# Editing a minibinder against a Paenibacillus thioredoxin family protein

The target was a thioredoxin family protein from an unclassified Paenibacillus.

Target sequence: MPQENEHFLHEINSVDEIEGFLKKHQFCLLYVSRPECTVCHAILPKLLIMLESYPQIYVGHINASRVEQVAERFLVFSVPTIMIFIDGKEYLRTDRFVRLEQLSEQVNSMYNFLFS

Starting binder: MSEAERLAMEFARRMMEFIRDNRGKIIIQYRRSGPNRYRALLVSDRGNIMQVELDSKDASDEEVEKLLLRALRLAEKKAEKRGVELEIIKR

In silico complex, binder last:
Amino acid sequence: MPQENEHFLHEINSVDEIEGFLKKHQFCLLYVSRPECTVCHAILPKLLIMLESYPQIYVGHINASRVEQVAERFLVFSVPTIMIFIDGKEYLRTDRFVRLEQLSEQVNSMYNFLFS
Amino acid sequence: MSEAERLAMEFARRMMEFIRDNRGKIIIQYRRSGPNRYRALLVSDRGNIMQVELDSKDASDEEVEKLLLRALRLAEKKAEKRGVELEIIKR
């Protein structure tokens, strides 16, 4: 349920908050969307379900219509954009053509390298 | 050649093959994962990922680390020859 997911889904409202989020948490996934993006609304719940197996991944959601500077700061040209950071450094990004099974395998490899 | 050296050469070979097969940028993270044991995770900017381990029971921690650093230098030379941007991060 959307309200029950807020423990690990953080709404981020500025570029400064993005920087702070990436500094505070070792393993981050940023999800960049827009309100009118129907694909974004379809992908996000599936992504959150996938991430339930990875309690040390922190998920930040960014509304690109509100945080317009995300485009320039992170070179985001389309939505959805999914970015994965470890210790503030970007390792992967993908877009609306994401294959969640492939992303799960990639995330699993990075997670196990760090935490096993 | 010692078994540790043989294992380190295989470790290097796998890293160099990954570099050969990818373009753009590759990030290599490595860490100690136990006594005489290192692991490395290679990630390309296209999302290809490989994990490889160097695990030798016949060498000291010091010798294994020396061999690991040699393997990383070989990966750097391969990346330079291929025009691949390589970043190496110790964890």
């Amino acid at each position: 349920m959307p309200q029950e997911n807020e423990h690990f889904l953080h709404e981020i409202n500025s570029v400064d908050e993005i920087e702070g989020f990436l500094k505070k948490h070792q393993f981050c996934l940023l999800y960049v969307s827009r309100p009118e993006c129907t694909v974004c609304h379809a992908i996000l719940p599936k992504l959150l379900i996938m991430l339930e197996s990875y309690p040390q991944i922190y998920v930040g959601h960014i509304n690109a219509s509100r945080v317009e500077q995300v485009a320039e700061r992170f070179l985001v040209f389309s939505v959805p954009t999914i970015m994965i950071f470890i210790d503030g450094k970007e390792y992967l990004r993908t877009d609306r053509f994401v294959r969640l099974e492939q992303l799960s395998e990639q995330v699993n490899s990075m997670y196990n390298f760090l935490f096993s | 050649m010692s078994e540790a050296e043989r294992l380190a050469m295989e470790f290097a070979r796998r890293m160099m093959e990954f570099i050969r097969d990818n373009r753009g940028k590759i990030i290599i993270q490595y860490r100690r994962s136990g006594p005489n044991r290192y692991r490395a995770l290679l990630v390309s900017d296209r999302g290809n990922i490989m994990q490889v381990e160097l695990d030798s029971k016949d060498a000291s921690d010091e010798e294994v680390e020396k061999l690991l650093l040699r393997a990383l230098r070989l990966a750097e030379k391969k990346a330079e020859k291929r025009g691949v941007e390589l970043e190496i991060i110790k964890r």

All structures and changes in binding described here were computed, not measured.

## Trial 1

For the binder carrying Q51→Y, predicted association with the target was strongly disfavored relative to the starting design, which remained the incumbent. Q51, on the binder's third strand, had only grazed target S109 and F113. A tyrosine ring offers more surface, but the variant could not be docked reliably, leaving the loss unexplained.

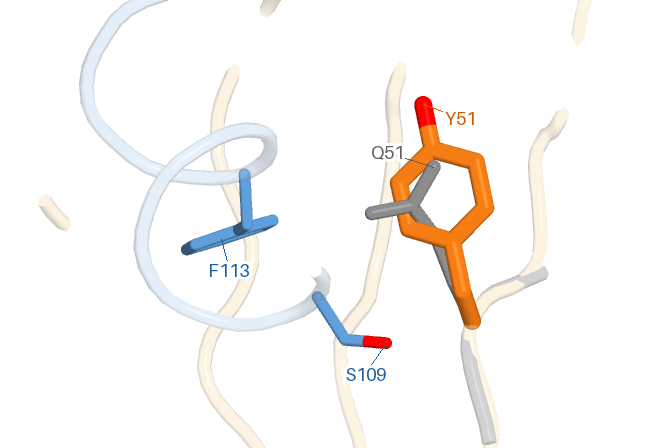
Q51→Y laid onto the earlier pose near target S109 and F113, with the old side chain gray, the new one orange and target residues blue. Throughout, dashed lines are the polar contacts of just the one model drawn; the description keeps to bonds found in a majority of the models.

## Trial 2

Predicted affinity following R31→K, S44→V and R91→V turned out far lower. Binder R31 had lain against target F113 and hydrogen-bonded to its backbone, while S44 scarcely reached the target. The binder's terminal R91 had formed a salt bridge with target D87, a hydrogen bond with target Y91 and a contact with L114. Losing both arginines may have been costly, but no dependable complex emerged to show it.

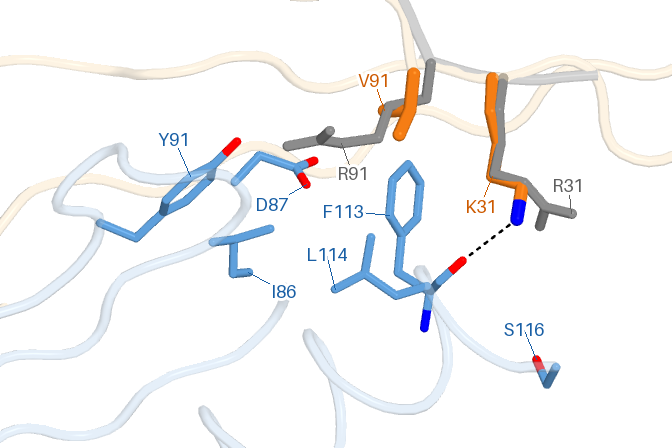
R91→V and R31→K, with target D87, Y91, F113 and L114.

## Trial 3

With R39→V, the binder was a predicted improvement on the incumbent and replaced it. On the second strand, valine gave up the arginine's hydrogen bond to target S116 but still rested on F113, and binder I49 gained contact with target S109. A compact, strand-favoring side chain probably suited the aromatic surface better than a long, charged one.

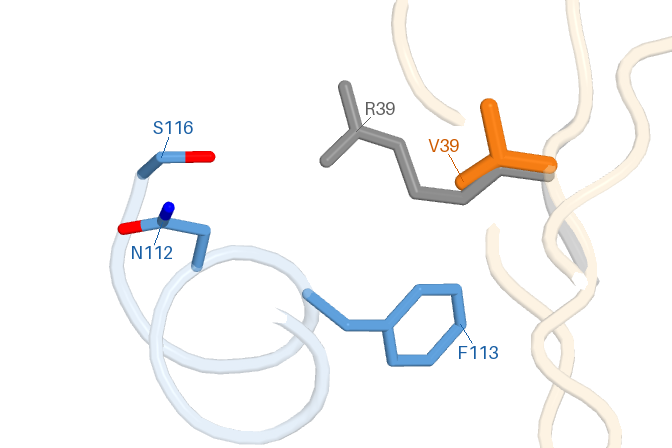
R39→V, with target N112, F113 and S116.

## Trial 4

The computed effect of I27→A, Y30→W, D45→N and Q51→L on binding was severely detrimental. Of these binder residues, only I27 had made substantial contact, against target K89 and Y91. Alanine would cover less of that surface, but with four edits and no reliable pose, the cause stayed open.

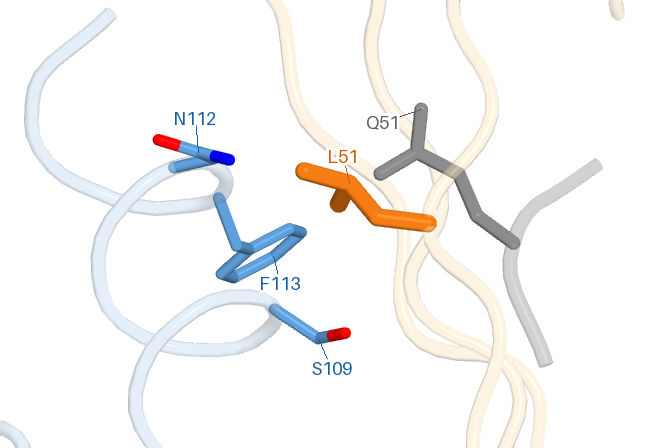
Q51→L, with target S109, N112 and F113.

## Trial 5

According to the prediction, G47→Q made the binder much worse at holding the target. The backbone of G47, on the third strand, had hydrogen-bonded to target Q106. Glutamine adds bulk and restricts the backbone, which this design may not have accommodated, although the variant's placement was too uncertain to tell.

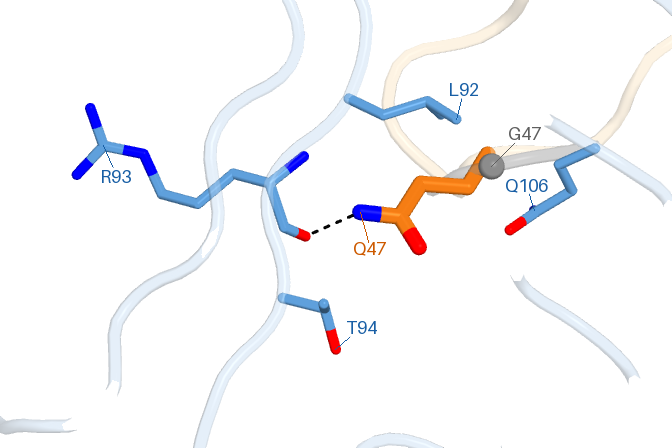
G47→Q, with target L92, R93, T94 and Q106.

## Trial 6

The binder was modified through L41→F, and its predicted affinity fell sharply. L41, on the second strand, had nestled against M110 and F113 of the target helix. No credible complex was obtained, but since phenylalanine is also hydrophobic, the likely problem was its larger, rigid ring.

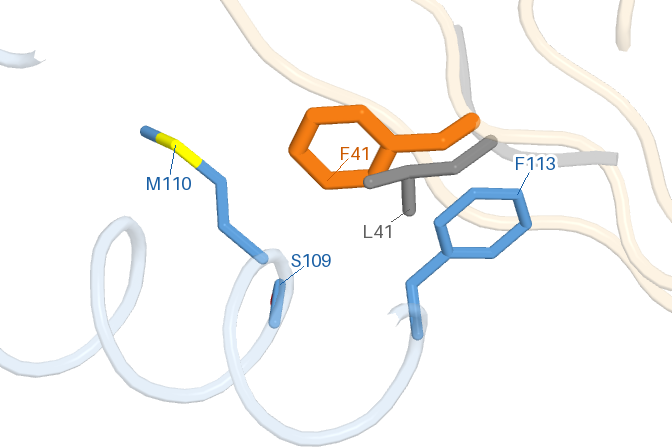
L41→F, with target S109, M110 and F113.

## Trial 7

For the binder carrying Q29→L, predicted association was favored over the incumbent, and the edit was kept. On the first strand, leucine lost the glutamine's hydrogen bond to target Y91, still touched Y91 and F113, and newly reached I86. Binder V43 also met target M110, while binder I49 and E87 lost some packing and binder R91 lost its bond to target Y91. Filling this hydrophobic patch with a nonpolar side chain apparently outweighed those losses.

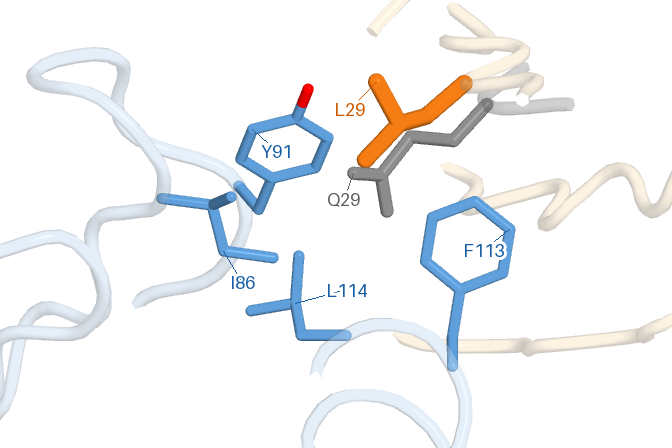
Q29→L, with target I86, Y91, F113 and L114.

## Trial 8

Predicted affinity following Y30→F, I49→V and Q51→Y turned out higher, and all three were carried forward. Binder Y51 spread over target S109, N112 and F113 and hydrogen-bonded to S116, far exceeding the glutamine's reach. V49 preserved contact with target Q106 and M110, and F30 stayed peripheral. Binder R31 gained a bond to the backbone of target L114 and L41 reached S109, while I27, L29 and V43 lost some packing.

Tyrosine made the most visible addition, yet alone it had fared badly in trial 1. Its value presumably depended on the accompanying or intervening edits.

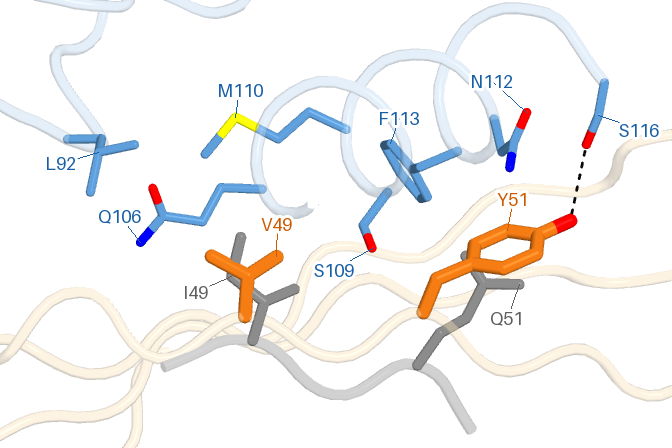
Q51→Y and I49→V, with target Q106, S109, M110, N112, F113 and S116.

## Trial 9

With L7→K, Y51→F, L74→R and R91→L, the binder showed a large predicted regression and no trustworthy pose. The edits removed the hydroxyl that binder Y51 had offered to target S116, and the arginine that had bonded to target Q26 and D87. L7 and L74, in the binder's helices, had no steady target contact, but charges there might have disturbed the fold.

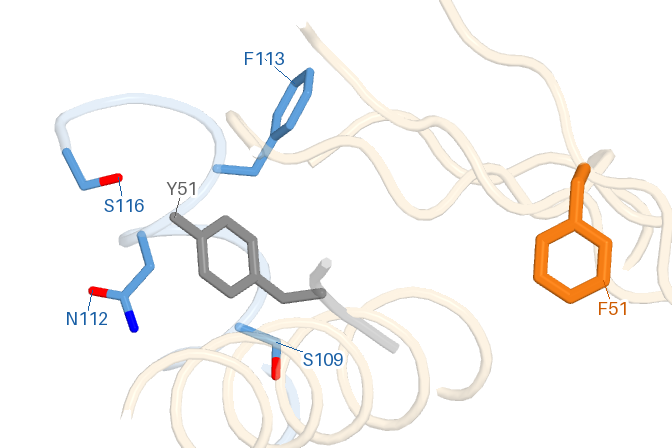
Y51→F laid onto the earlier pose, with target S109, N112, F113 and S116.

## Trial 10

The computed effect of F30→W, R37→K and E87→L on binding was strongly detrimental. Binder positions 30 and 37 stayed at the fringe of the interface. On the fourth strand, L87 could not replace the glutamate's salt bridge to target K89. Binder I89 also left that lysine, and binder R91 lost its bond to target Q26. The missing charge pair was a plausible cause, though it was not isolated.

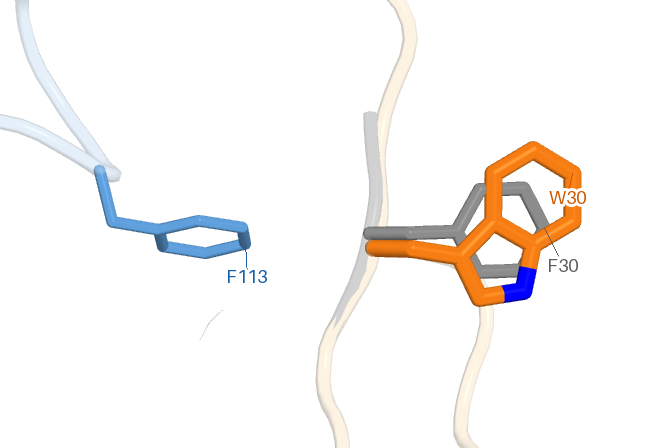
F30→W, with target F113.

## Trial 11

According to the prediction, G47→Q, tried on the updated incumbent, made the binder much worse at holding the target. Glycine had still provided the backbone bond to target Q106, and the variant again could not be placed with confidence. The edits accepted since trial 5 were evidently not enough to accommodate glutamine.

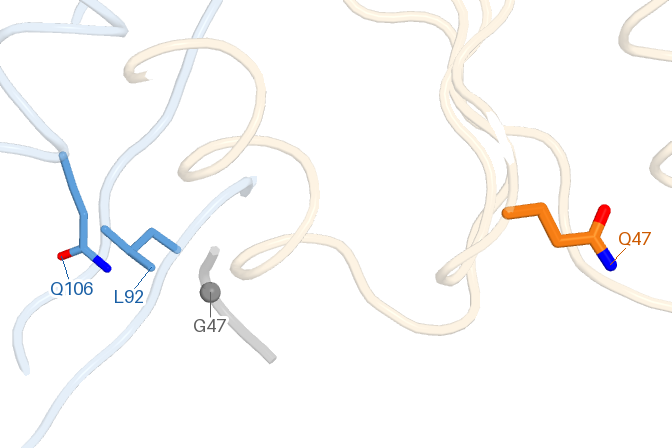
G47→Q laid onto the earlier pose, with target L92 and Q106.

## Trial 12

The binder was modified through I27→S, L29→V, V43→I and R91→Q, and its predicted affinity fell steeply. Binder I27, L29 and V43 had all leaned on target Y91, and binder R91 had paired with target D87. Reshaping three neighbors of one ring may have spoiled the fit, but no reliable structure confirmed this.

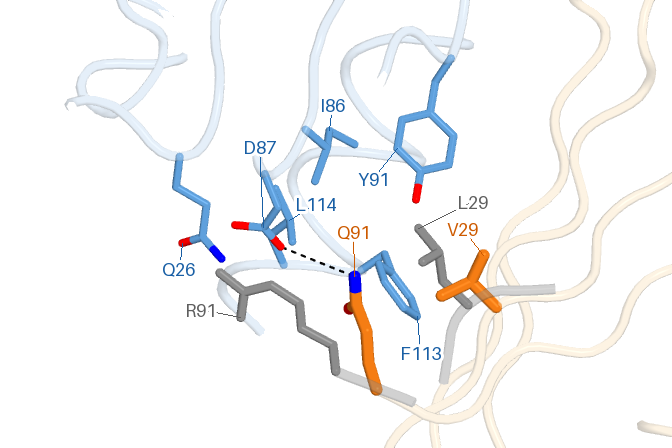
R91→Q and L29→V, with target Q26, I86, D87, Y91, F113 and L114.

## Trial 13

For the binder carrying V39→A, Y51→F and I89→V, predicted association was disfavored relative to the incumbent. Binder A39 still touched target F113. F51 retained the tyrosine's packing but not its hydrogen bond to target S116, and binder V89 no longer reached target K89. Each edit trimmed a side chain, so small losses may have accumulated.

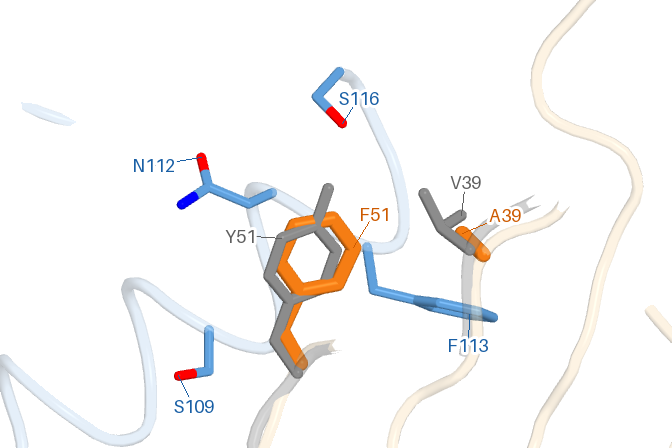
Y51→F and V39→A, with target S109, N112, F113 and S116.

## Trial 14

Predicted affinity following R6→E turned out about unchanged, and the incumbent was retained. Neither residue at this site on the binder's first helix made steady contact with the target, which probably explains why the charge reversal mattered little.

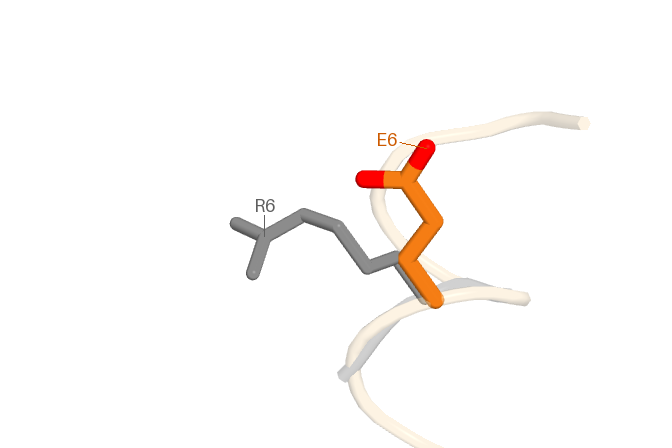
R6→E, with no target residue close enough to be drawn.

## Trial 15

With L29→I, Y51→F and E87→K, the binder suffered a large predicted regression. The edits altered the branching of a side chain resting on target Y91 and F113, removed the hydroxyl bonded to S116, and put a positive charge where glutamate had paired with target K89. Repulsion was plausible, but without a dependable pose it could not be separated from the other changes.

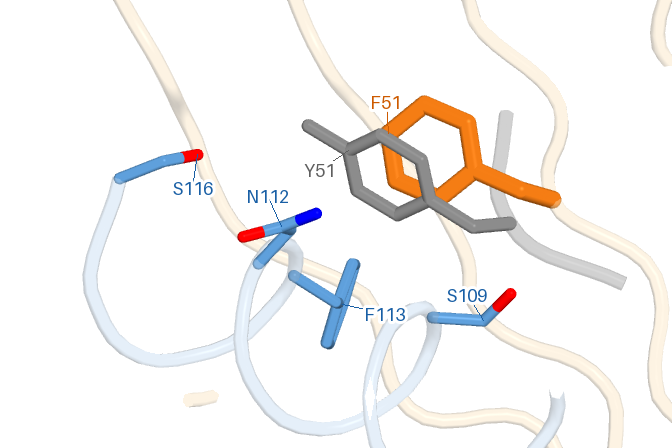
Y51→F, with target S109, N112, F113 and S116.

## Trial 16

The computed effect of I27→D, S33→A, G47→Q and R91→I on binding was favorable, and this variant became the incumbent. Binder Q47 kept the backbone bond to target Q106, lay against L92 and R93, and hydrogen-bonded to the R93 backbone. Binder I91 traded the arginine's contacts with target Q26, D87 and L114 for packing on F113. D27 still touched target Y91, and A33 remained marginal.

Elsewhere, binder L29 regained target I86, R31 settled against L114 and R37 bonded to S116, while binder I89 left target K89. Since G47→Q had twice lost on its own, its partners probably enabled the new contacts, although no single edit could be credited.

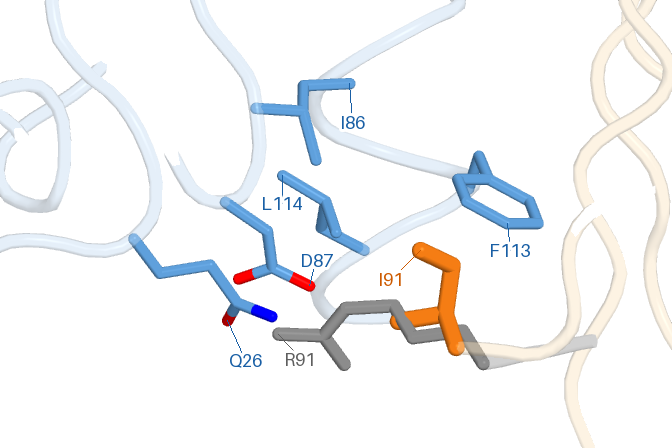
R91→I, with target Q26, I86, D87, F113 and L114.

## The resulting design

The best design came from trial 16 and combined I27→D, Q29→L, Y30→F, S33→A, R39→V, G47→Q, I49→V, Q51→Y and R91→I. It was predicted to bind far better than the start, through a confidently modelled interface.

Final binder: MSEAERLAMEFARRMMEFIRDNRGKIDILFRRAGPNRYVALLVSDRQNVMYVELDSKDASDEEVEKLLLRALRLAEKKAEKRGVELEIIKI

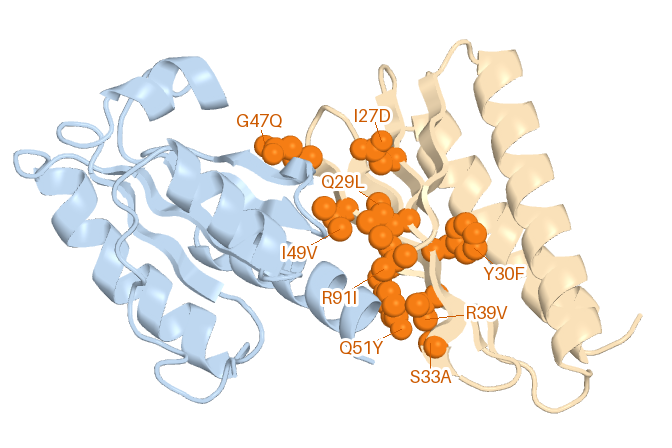
The final complex, with the target pale blue, the binder pale orange and side chains that differ from the start as orange spheres.

## What the target wants from a binder

The predictions favored a sheet of modest hydrophobic side chains covering target Y91, M110 and F113. The firmest evidence came from single edits, which supported binder L29 over glutamine, V39 over arginine and L41 over phenylalanine. Binder V43, V49 and I91 extended this nonpolar surface.

Around it, the favored design placed polar partners: binder R31, R37 and Y51 bonded to the target's C-terminal residues, and binder E87 paired with target K89. Y51 and Q47 were accepted only alongside other edits, so neither should be assumed to transfer alone.

The predictions argued against a bulky ring at binder position 41. Less directly, they argued against losing the hydroxyl of Y51 or the negative charge of E87, changes that appeared only in losing combinations.